Redesigning a nanobody against a nucleotidyl transferase domain: a residue-by-residue review

A phenylalanine on a helix, with acidic residues close by, is the most distinctive feature of this site. The target is a polymerase nucleotidyl transferase domain-containing protein from Aurantimonadaceae, and the binder is a nanobody of 125 residues. Every structure and every outcome below is computed; nothing here has been measured.

Target sequence: MAAVTISERKTREAARRSQAAARVAARLQNFARDEGGRFVLFGSAARGTMSYKSDFDVLVDFPLEREHAAFAFLEDLCRSEGLDLDALTLRTMSEVFLHRNQADLRVLA
Starting nanobody sequence: QVQLVESGGGSVQAGGSLRLSCAASGKTSSLLRVGWFRQAPGKEREGVAALMTITGRTYYADSVKGRFTVSLDNAKNTVYLQMNSLKPEDTALYYCAAAASVSGSGLDPDQYNYWGQGTQVTVSA

A model of the two together, with the target as the first chain:
Amino acid sequence: MAAVTISERKTREAARRSQAAARVAARLQNFARDEGGRFVLFGSAARGTMSYKSDFDVLVDFPLEREHAAFAFLEDLCRSEGLDLDALTLRTMSEVFLHRNQADLRVLA
Amino acid sequence: QVQLVESGGGSVQAGGSLRLSCAASGKTSSLLRVGWFRQAPGKEREGVAALMTITGRTYYADSVKGRFTVSLDNAKNTVYLQMNSLKPEDTALYYCAAAASVSGSGLDPDQYNYWGQGTQVTVSA
């Protein structure tokens, strides 16, 4: 019990990321509801299949005047939970991305 | 399409200061991260400083923290790197880079889509 294997460290980190992602998602949903926008998880975060090295993939979909607050909240929350944020904004992104990834999206609003 | 052009490089004695500029043109409203990287002869390119364009938050490599400051002038679409208390170890070709997504601290060159040609900084003992 004094030493952990590389495989055990990876399993612990995957579990930590999954639990952190669930806490973060709940907070993001509350923020989006209260502030009038949405966060959209994609990739392994949306599927619930985060590994020890997975990014927390988020599309930020807020009106321009609220984008600063949304990104600040998202960045702070991911930093506090030790998640590797990978964020995009719908303002600069095509609808083709959303259609291409619809099966792997999780909307938080 | 984004174009990045660095300027402000040069030679300076140890302890001196330089300010690098990176003028961005093209579809710059899509950029969420801008950063500065450097590459010394015989070494791999390393992240120096990064800035998230929407929040203004900054990130620095430990080797430059407290000496370098990255900033953004949105009106001019220009990113600056103020380099103070320069050391010979800061000698390198400095690159400006930009990305359309936010990834980590922004000090990983693999996370960047657009690159400038570089500007040389030489610090003599």

Residues are numbered sequentially along each chain as shown. The phenylalanine is the target's Phe71. Its helix also carries Glu67, His68, Ala72, Glu75, Asp76 and Arg79, and beside it runs a strand from Asp86 to Thr89. In the starting model, the nanobody's CDR2 covers the helix: Met52, Ile54 and Thr55 lie against target Phe71, while Arg57 forms salt bridges with target Glu75 and Asp76. CDR3 follows the strand, with a backbone-to-backbone hydrogen bond between binder Val102 and target Ala87. CDR1 places Leu32 against target Leu88 and Thr89. Each design below is compared with the best design so far, which at first is this starting nanobody.

Following p.Thr55Asn and p.Ser101Asn, the binder–target complex shows impaired predicted binding. In the starting model, binder Thr55 sits against target Phe71 and Ala72, and binder Ser101 against target Leu88. The new model gives no dependable placement for either asparagine, so the contacts do not explain the loss or divide it between the mutations. The starting nanobody remains the reference.

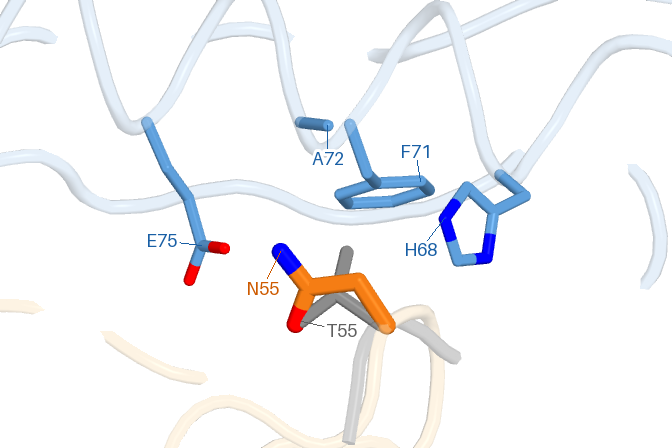
p.Thr55Asn laid onto the earlier pose, with the old side chain gray, the new one orange and target residues His68, Phe71, Ala72 and Glu75 blue. Dashes in these pictures mark polar contacts in a single prediction; the text follows the consensus of the predictions, so the two can differ.

Judged against the best design so far, p.Ser30Gln and p.Arg57Lys together confer greatly diminished predicted binding to the target. Binder Ser30 had touched target Thr92, and binder Arg57 had paired with target Glu75 and Asp76. Lysine keeps the positive charge, yet the model finds no reliable pose for it or for the glutamine. The cause stays open, and neither mutation is kept.

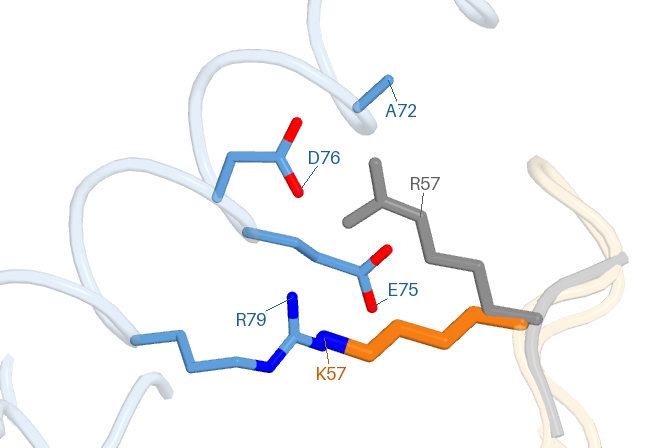
p.Arg57Lys laid onto the earlier pose, near target residues Ala72, Glu75, Asp76 and Arg79.

As a result of p.Met52Asp and p.Val102Ile, predicted affinity toward the target is largely lost. Binder Met52 had rested against target Phe71, and binder Val102 had held its backbone hydrogen bond to target Ala87. Neither replacement is placed with confidence. A likely contributor is the aspartate, which puts a negative charge near an aromatic ring and the acidic residues around it, but the pair is not separated here. The reference is unchanged.

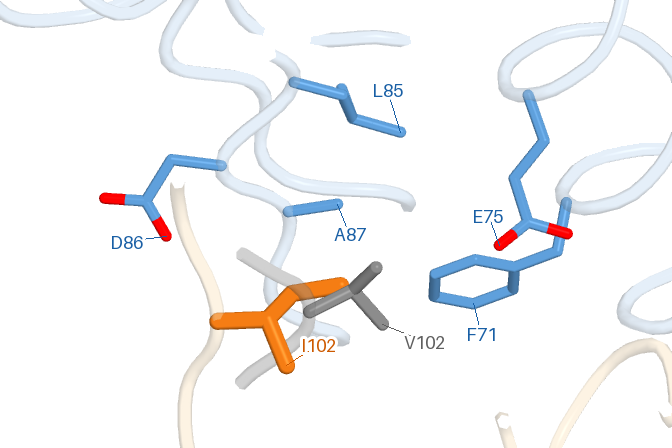
p.Val102Ile laid onto the earlier pose, near target residues Phe71, Glu75, Leu85, Asp86 and Ala87.

Following p.Leu32Pro and p.Ser101Ala, the binder–target complex shows severely impaired predicted binding. Both original side chains lie against target Leu88, and Leu32 also meets target Thr89. The model cannot settle either new residue. Proline is smaller than leucine and stiffens the chain, which may disturb CDR1, though the share owed to the alanine is unknown. The starting nanobody still leads.

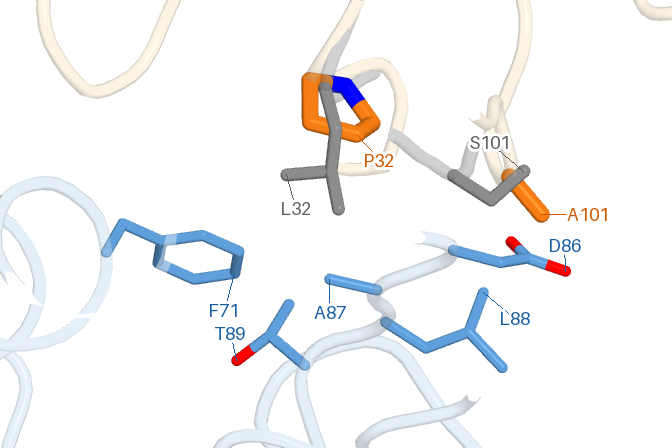
p.Leu32Pro and p.Ser101Ala laid onto the earlier pose, near target residues Phe71, Asp86, Ala87, Leu88 and Thr89.

Judged against the best design so far, p.Val102Ile and p.Gln111Lys together confer improved predicted binding to the target. Binder Ile102 keeps the backbone hydrogen bond to target Ala87 and now also lies against target Phe71. Gln111 had no steady partner; Lys111 comes just within reach of target Asp55, where its positive charge may help. Binder Thr55 also gains contact with target His68. Credit cannot be divided, and both mutations are carried forward.

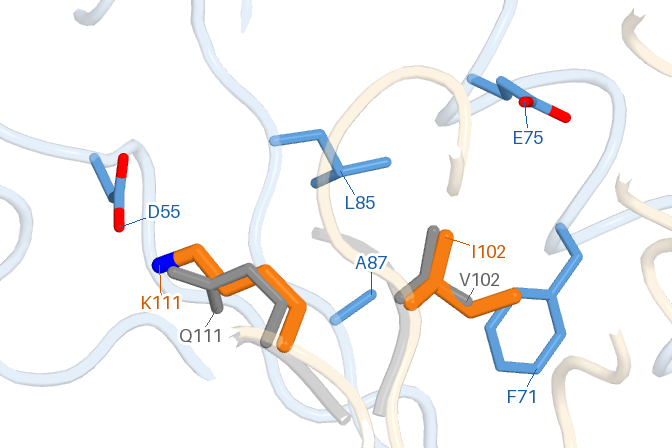
p.Val102Ile and p.Gln111Lys, with target residues Asp55, Phe71, Glu75, Leu85 and Ala87.

As a result of p.Ser29Phe and p.Asp110Glu, predicted affinity toward the target is neither gained nor lost. Residue 29 of the binder hydrogen-bonds to target Arg91 through its backbone, and it still does so as phenylalanine. Residue 110 has no steady target contact before or after. The flat result probably reflects side chains that do not take part in the interface. Neither mutation is adopted.

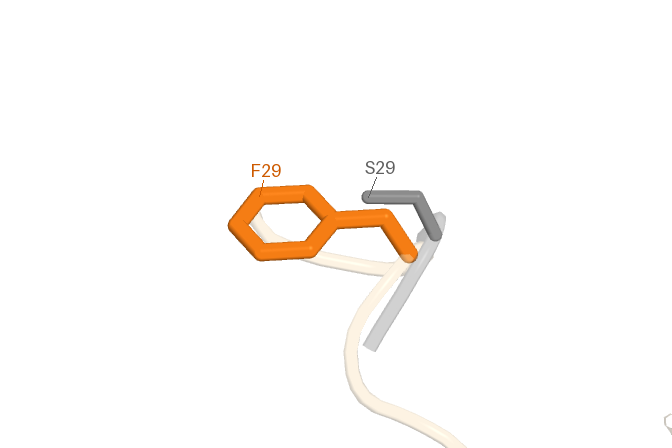
p.Ser29Phe, with no target residue close enough to be drawn.

Following p.Ile54Asn, the binder–target complex shows severely impaired predicted binding. Binder Ile54 lies against target Glu67, His68 and Phe71, whereas Asn54 has no trustworthy placement. This is a single mutation, so the predicted loss belongs to it alone. The likely reason is that a polar side chain is a poor substitute for a greasy one beside Phe71. Ile54 stays.

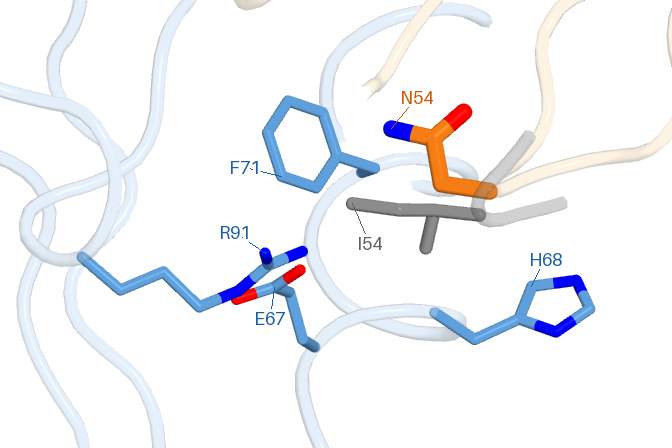
p.Ile54Asn laid onto the earlier pose, near target residues Glu67, His68, Phe71 and Arg91.

Judged against the best design so far, p.Gly104Ser confers improved predicted binding to the target. Gly104 of the binder had only grazed target Leu85. Ser104 rests against target Asp84 and makes two hydrogen bonds to the backbone of Leu85, one from its own backbone and one from its side chain. Glycine has no side chain to offer the second, which may explain the gain. Elsewhere, binder Ser101 gains a hydrogen bond to target Asp86 and Ile102 reaches Glu75, while Ser29, Ser30 and Met52 lose contacts with target Arg91, Thr92 and Phe71 respectively. The mutation is carried forward.

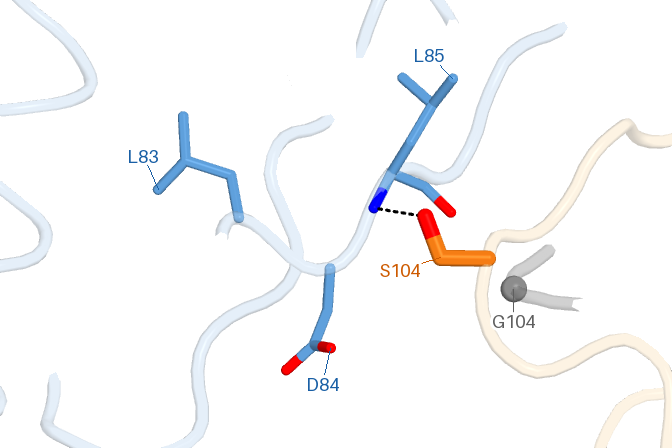
p.Gly104Ser, with target residues Leu83, Asp84 and Leu85.

As a result of p.Leu32Trp and p.Arg57Tyr, predicted affinity toward the target is largely lost. Binder Leu32 had faced target Leu88 and Thr89, and binder Arg57 had bridged target Glu75 and Asp76. No firm pose emerges for either aromatic replacement. Tyrosine lacks the positive charge that pairs with those acids, a plausible contributor, but the much bulkier tryptophan may matter too. Both are dropped.

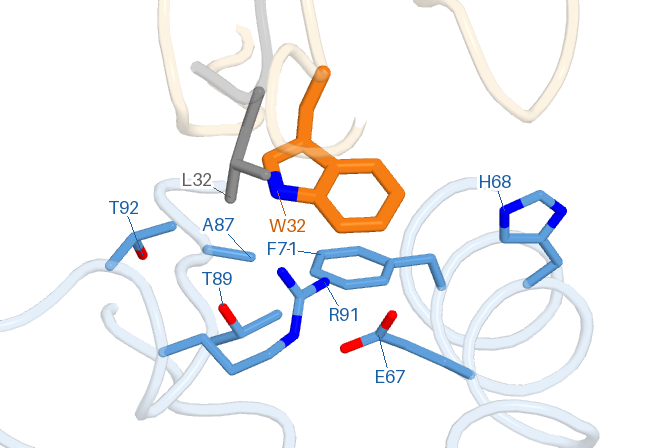
p.Leu32Trp laid onto the earlier pose, near target residues Glu67, His68, Phe71, Ala87, Thr89, Arg91 and Thr92.

Following p.Ile102Arg, the binder–target complex shows impaired predicted binding. Binder Ile102 lies against target Phe71 and Glu75 and holds the backbone hydrogen bond to Ala87. Arg102 gives these up, making only faint contact with target Asp86 and Ala87, and binder Ser101 loses its hydrogen bond to Asp86. The long, charged side chain probably suits this spot poorly. Ile102 is retained.

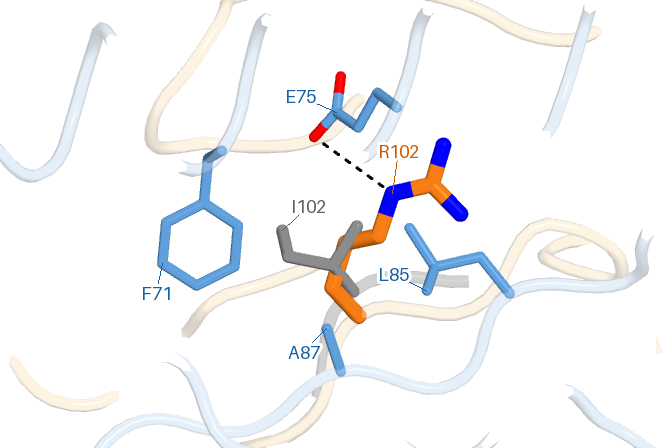
p.Ile102Arg, with target residues Phe71, Glu75, Leu85 and Ala87.

Judged against the best design so far, p.Ser29Asp and p.Arg57Met together confer diminished predicted binding to the target. Asp29 of the binder regains a backbone hydrogen bond to target Arg91, and Ser30 again meets Thr92. Met57, however, lies against target Arg79 and cannot form the salt bridges that Arg57 makes with Glu75 and Asp76. That lost charge pairing is a likely cause, although the mutations are not tested apart. Neither is kept.

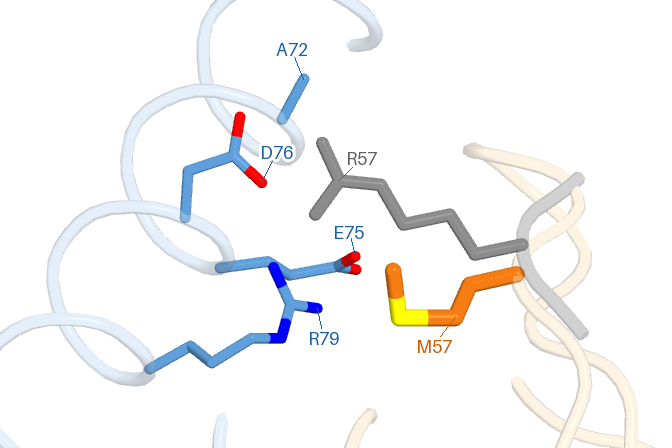
p.Arg57Met, with target residues Ala72, Glu75, Asp76 and Arg79.

As a result of p.Ser30Arg and p.Thr55Arg, predicted affinity toward the target is largely lost. Arg30 of the binder gains contact with target Arg91 and Thr92, but brings like charges together at Arg91. Arg55 forms salt bridges with target Glu75 and Asp76, while the neighboring Arg57 loses its own with Glu75. New charge pairing thus partly replaces old, and the repulsion near Arg91 may add a cost. The previous best stands.

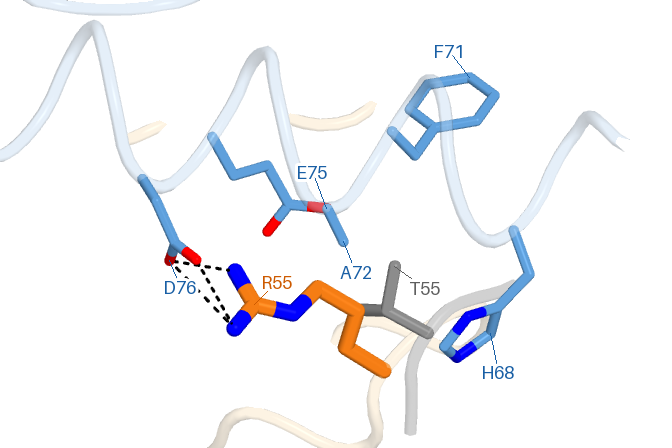
p.Thr55Arg, with target residues His68, Phe71, Ala72, Glu75 and Asp76.

Following p.Ser30Gly and p.Thr55Ala, the binder–target complex shows severely impaired predicted binding. In the best design so far, binder Thr55 touches target Phe71 and Ala72 and hydrogen-bonds to Glu75, whereas Ser30 only brushes Thr92. Neither smaller residue is modelled dependably. Alanine has no hydroxyl to keep the bond to Glu75, a probable factor, but the glycine is not excluded. Both are set aside.

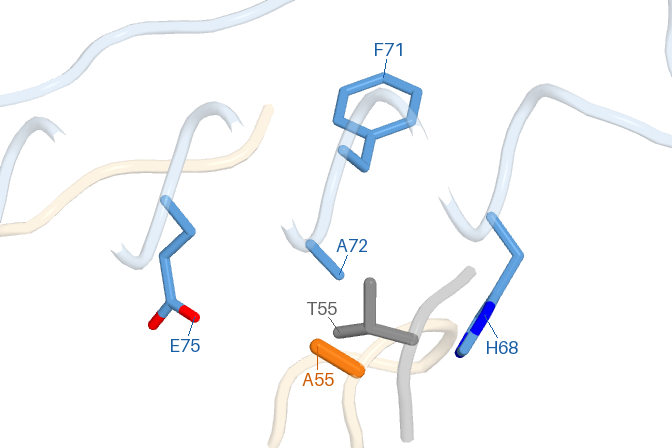
p.Thr55Ala laid onto the earlier pose, near target residues His68, Phe71, Ala72 and Glu75.

Judged against the best design so far, p.Thr55Ile confers diminished predicted binding to the target. Ile55 of the binder still covers target Phe71 and Ala72 and now lies against Glu75 as well, so surface contact is not what is missing. The hydrogen bond to Glu75 is gone, since isoleucine has no hydroxyl, and this is the likeliest reason. As a lone mutation, it carries the loss by itself. Thr55 stays.

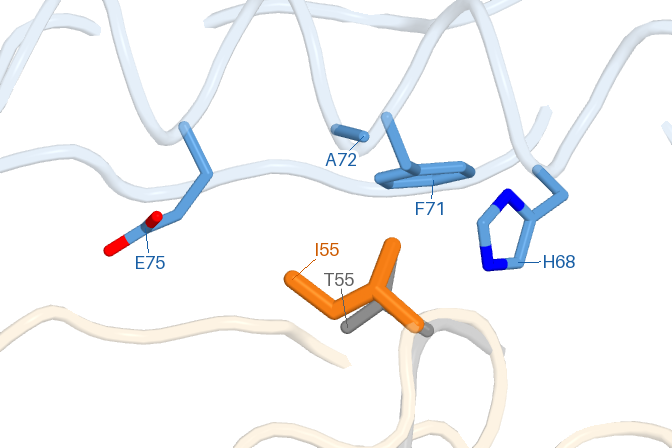
p.Thr55Ile, with target residues His68, Phe71, Ala72 and Glu75.

As a result of p.Ala100Val and p.Ser105Arg, predicted affinity toward the target is gained. Residue 100 of the binder meets target Leu88 only lightly, before and after. Ser105 had grazed target Asp84; Arg105 forms salt bridges with Asp55 and Asp84 and hydrogen-bonds to the backbone of Lys53, despite lying near the like-charged Arg17. The new charge pairing probably helps, though valine's share is untested. Both mutations are carried forward.

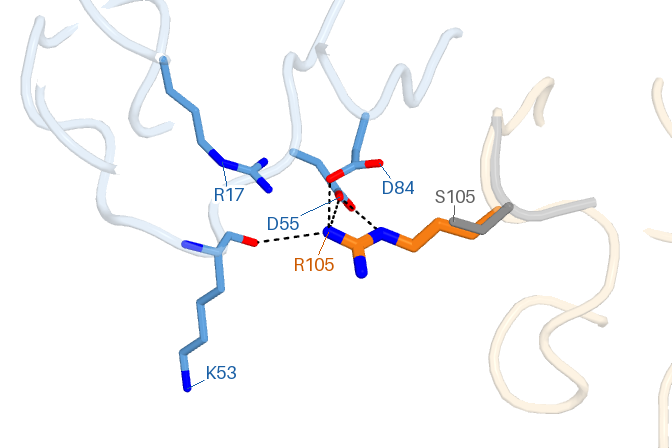
p.Ser105Arg, with target residues Arg17, Lys53, Asp55 and Asp84.

Following p.Leu32Gln and p.Ile102Ser, the binder–target complex shows improved predicted binding. Leu32 of the binder had lain against target Thr89; the side chain of Gln32 hydrogen-bonds to the backbone of Ala87 and Thr89 and rests against Leu88. Ser102 keeps contact with target Phe71 and the backbone bond to Ala87, giving up only Glu75. The hydrogen bonds of Gln32, which leucine cannot make, are a likely source of the gain, but the pair is untested separately. Both are adopted.

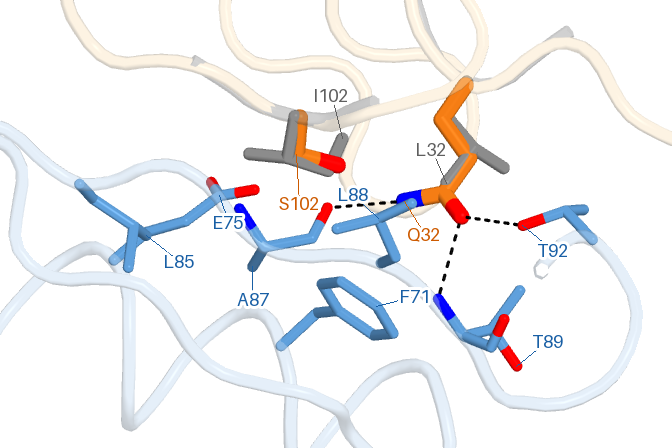
p.Leu32Gln and p.Ile102Ser, with target residues Phe71, Glu75, Leu85, Ala87, Leu88, Thr89 and Thr92.

This is the overall best design, predicted to bind far better than the starting nanobody. It combines p.Leu32Gln, p.Ala100Val, p.Val102Ser, p.Gly104Ser, p.Ser105Arg and p.Gln111Lys, and in its model Lys111 forms a salt bridge with target Asp55.

Final nanobody sequence: QVQLVESGGGSVQAGGSLRLSCAASGKTSSLQRVGWFRQAPGKEREGVAALMTITGRTYYADSVKGRFTVSLDNAKNTVYLQMNSLKPEDTALYYCAAAVSSSSRGLDPDKYNYWGQGTQVTVSA

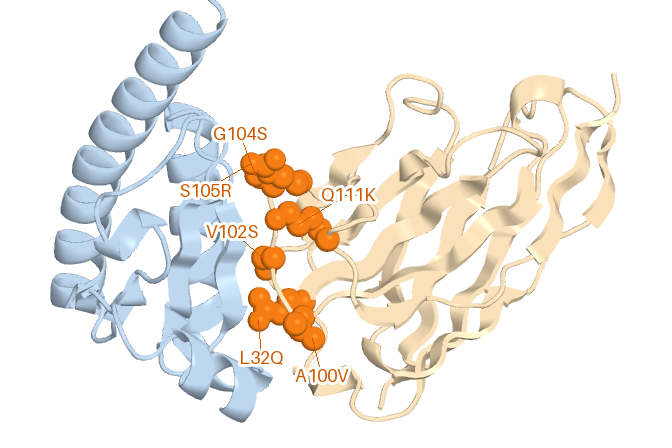
The whole final complex, target pale blue and nanobody pale orange, with side chains that differ from the start shown as orange spheres.

For this target, the predictions favor a greasy side chain at binder position 54 against Phe71, and a threonine at 55 that both touches Phe71 and hydrogen-bonds to Glu75. Those two preferences rest on single mutations. Arginine at 57 is worth keeping opposite Glu75 and Asp76, since every design that replaces it fares worse, though always alongside another mutation.

Along the strand, serine at 104 is favored on its own evidence, for its hydrogen bonds to Leu85. Position 102 accepts valine, isoleucine or serine while preserving the backbone bond to Ala87; arginine there is disfavored. Glutamine at 32 looks suited to the strand's backbone, and positive side chains at 105 and 111 suit the acidic patch of Asp55 and Asp84, but these gains come from paired mutations. The predictions advise against a polar replacement at 54 and against losing the hydroxyl at 55. More tentatively, they caution against acid at 52 near Phe71, extra positive charge at 30 near Arg91, and proline or tryptophan at 32.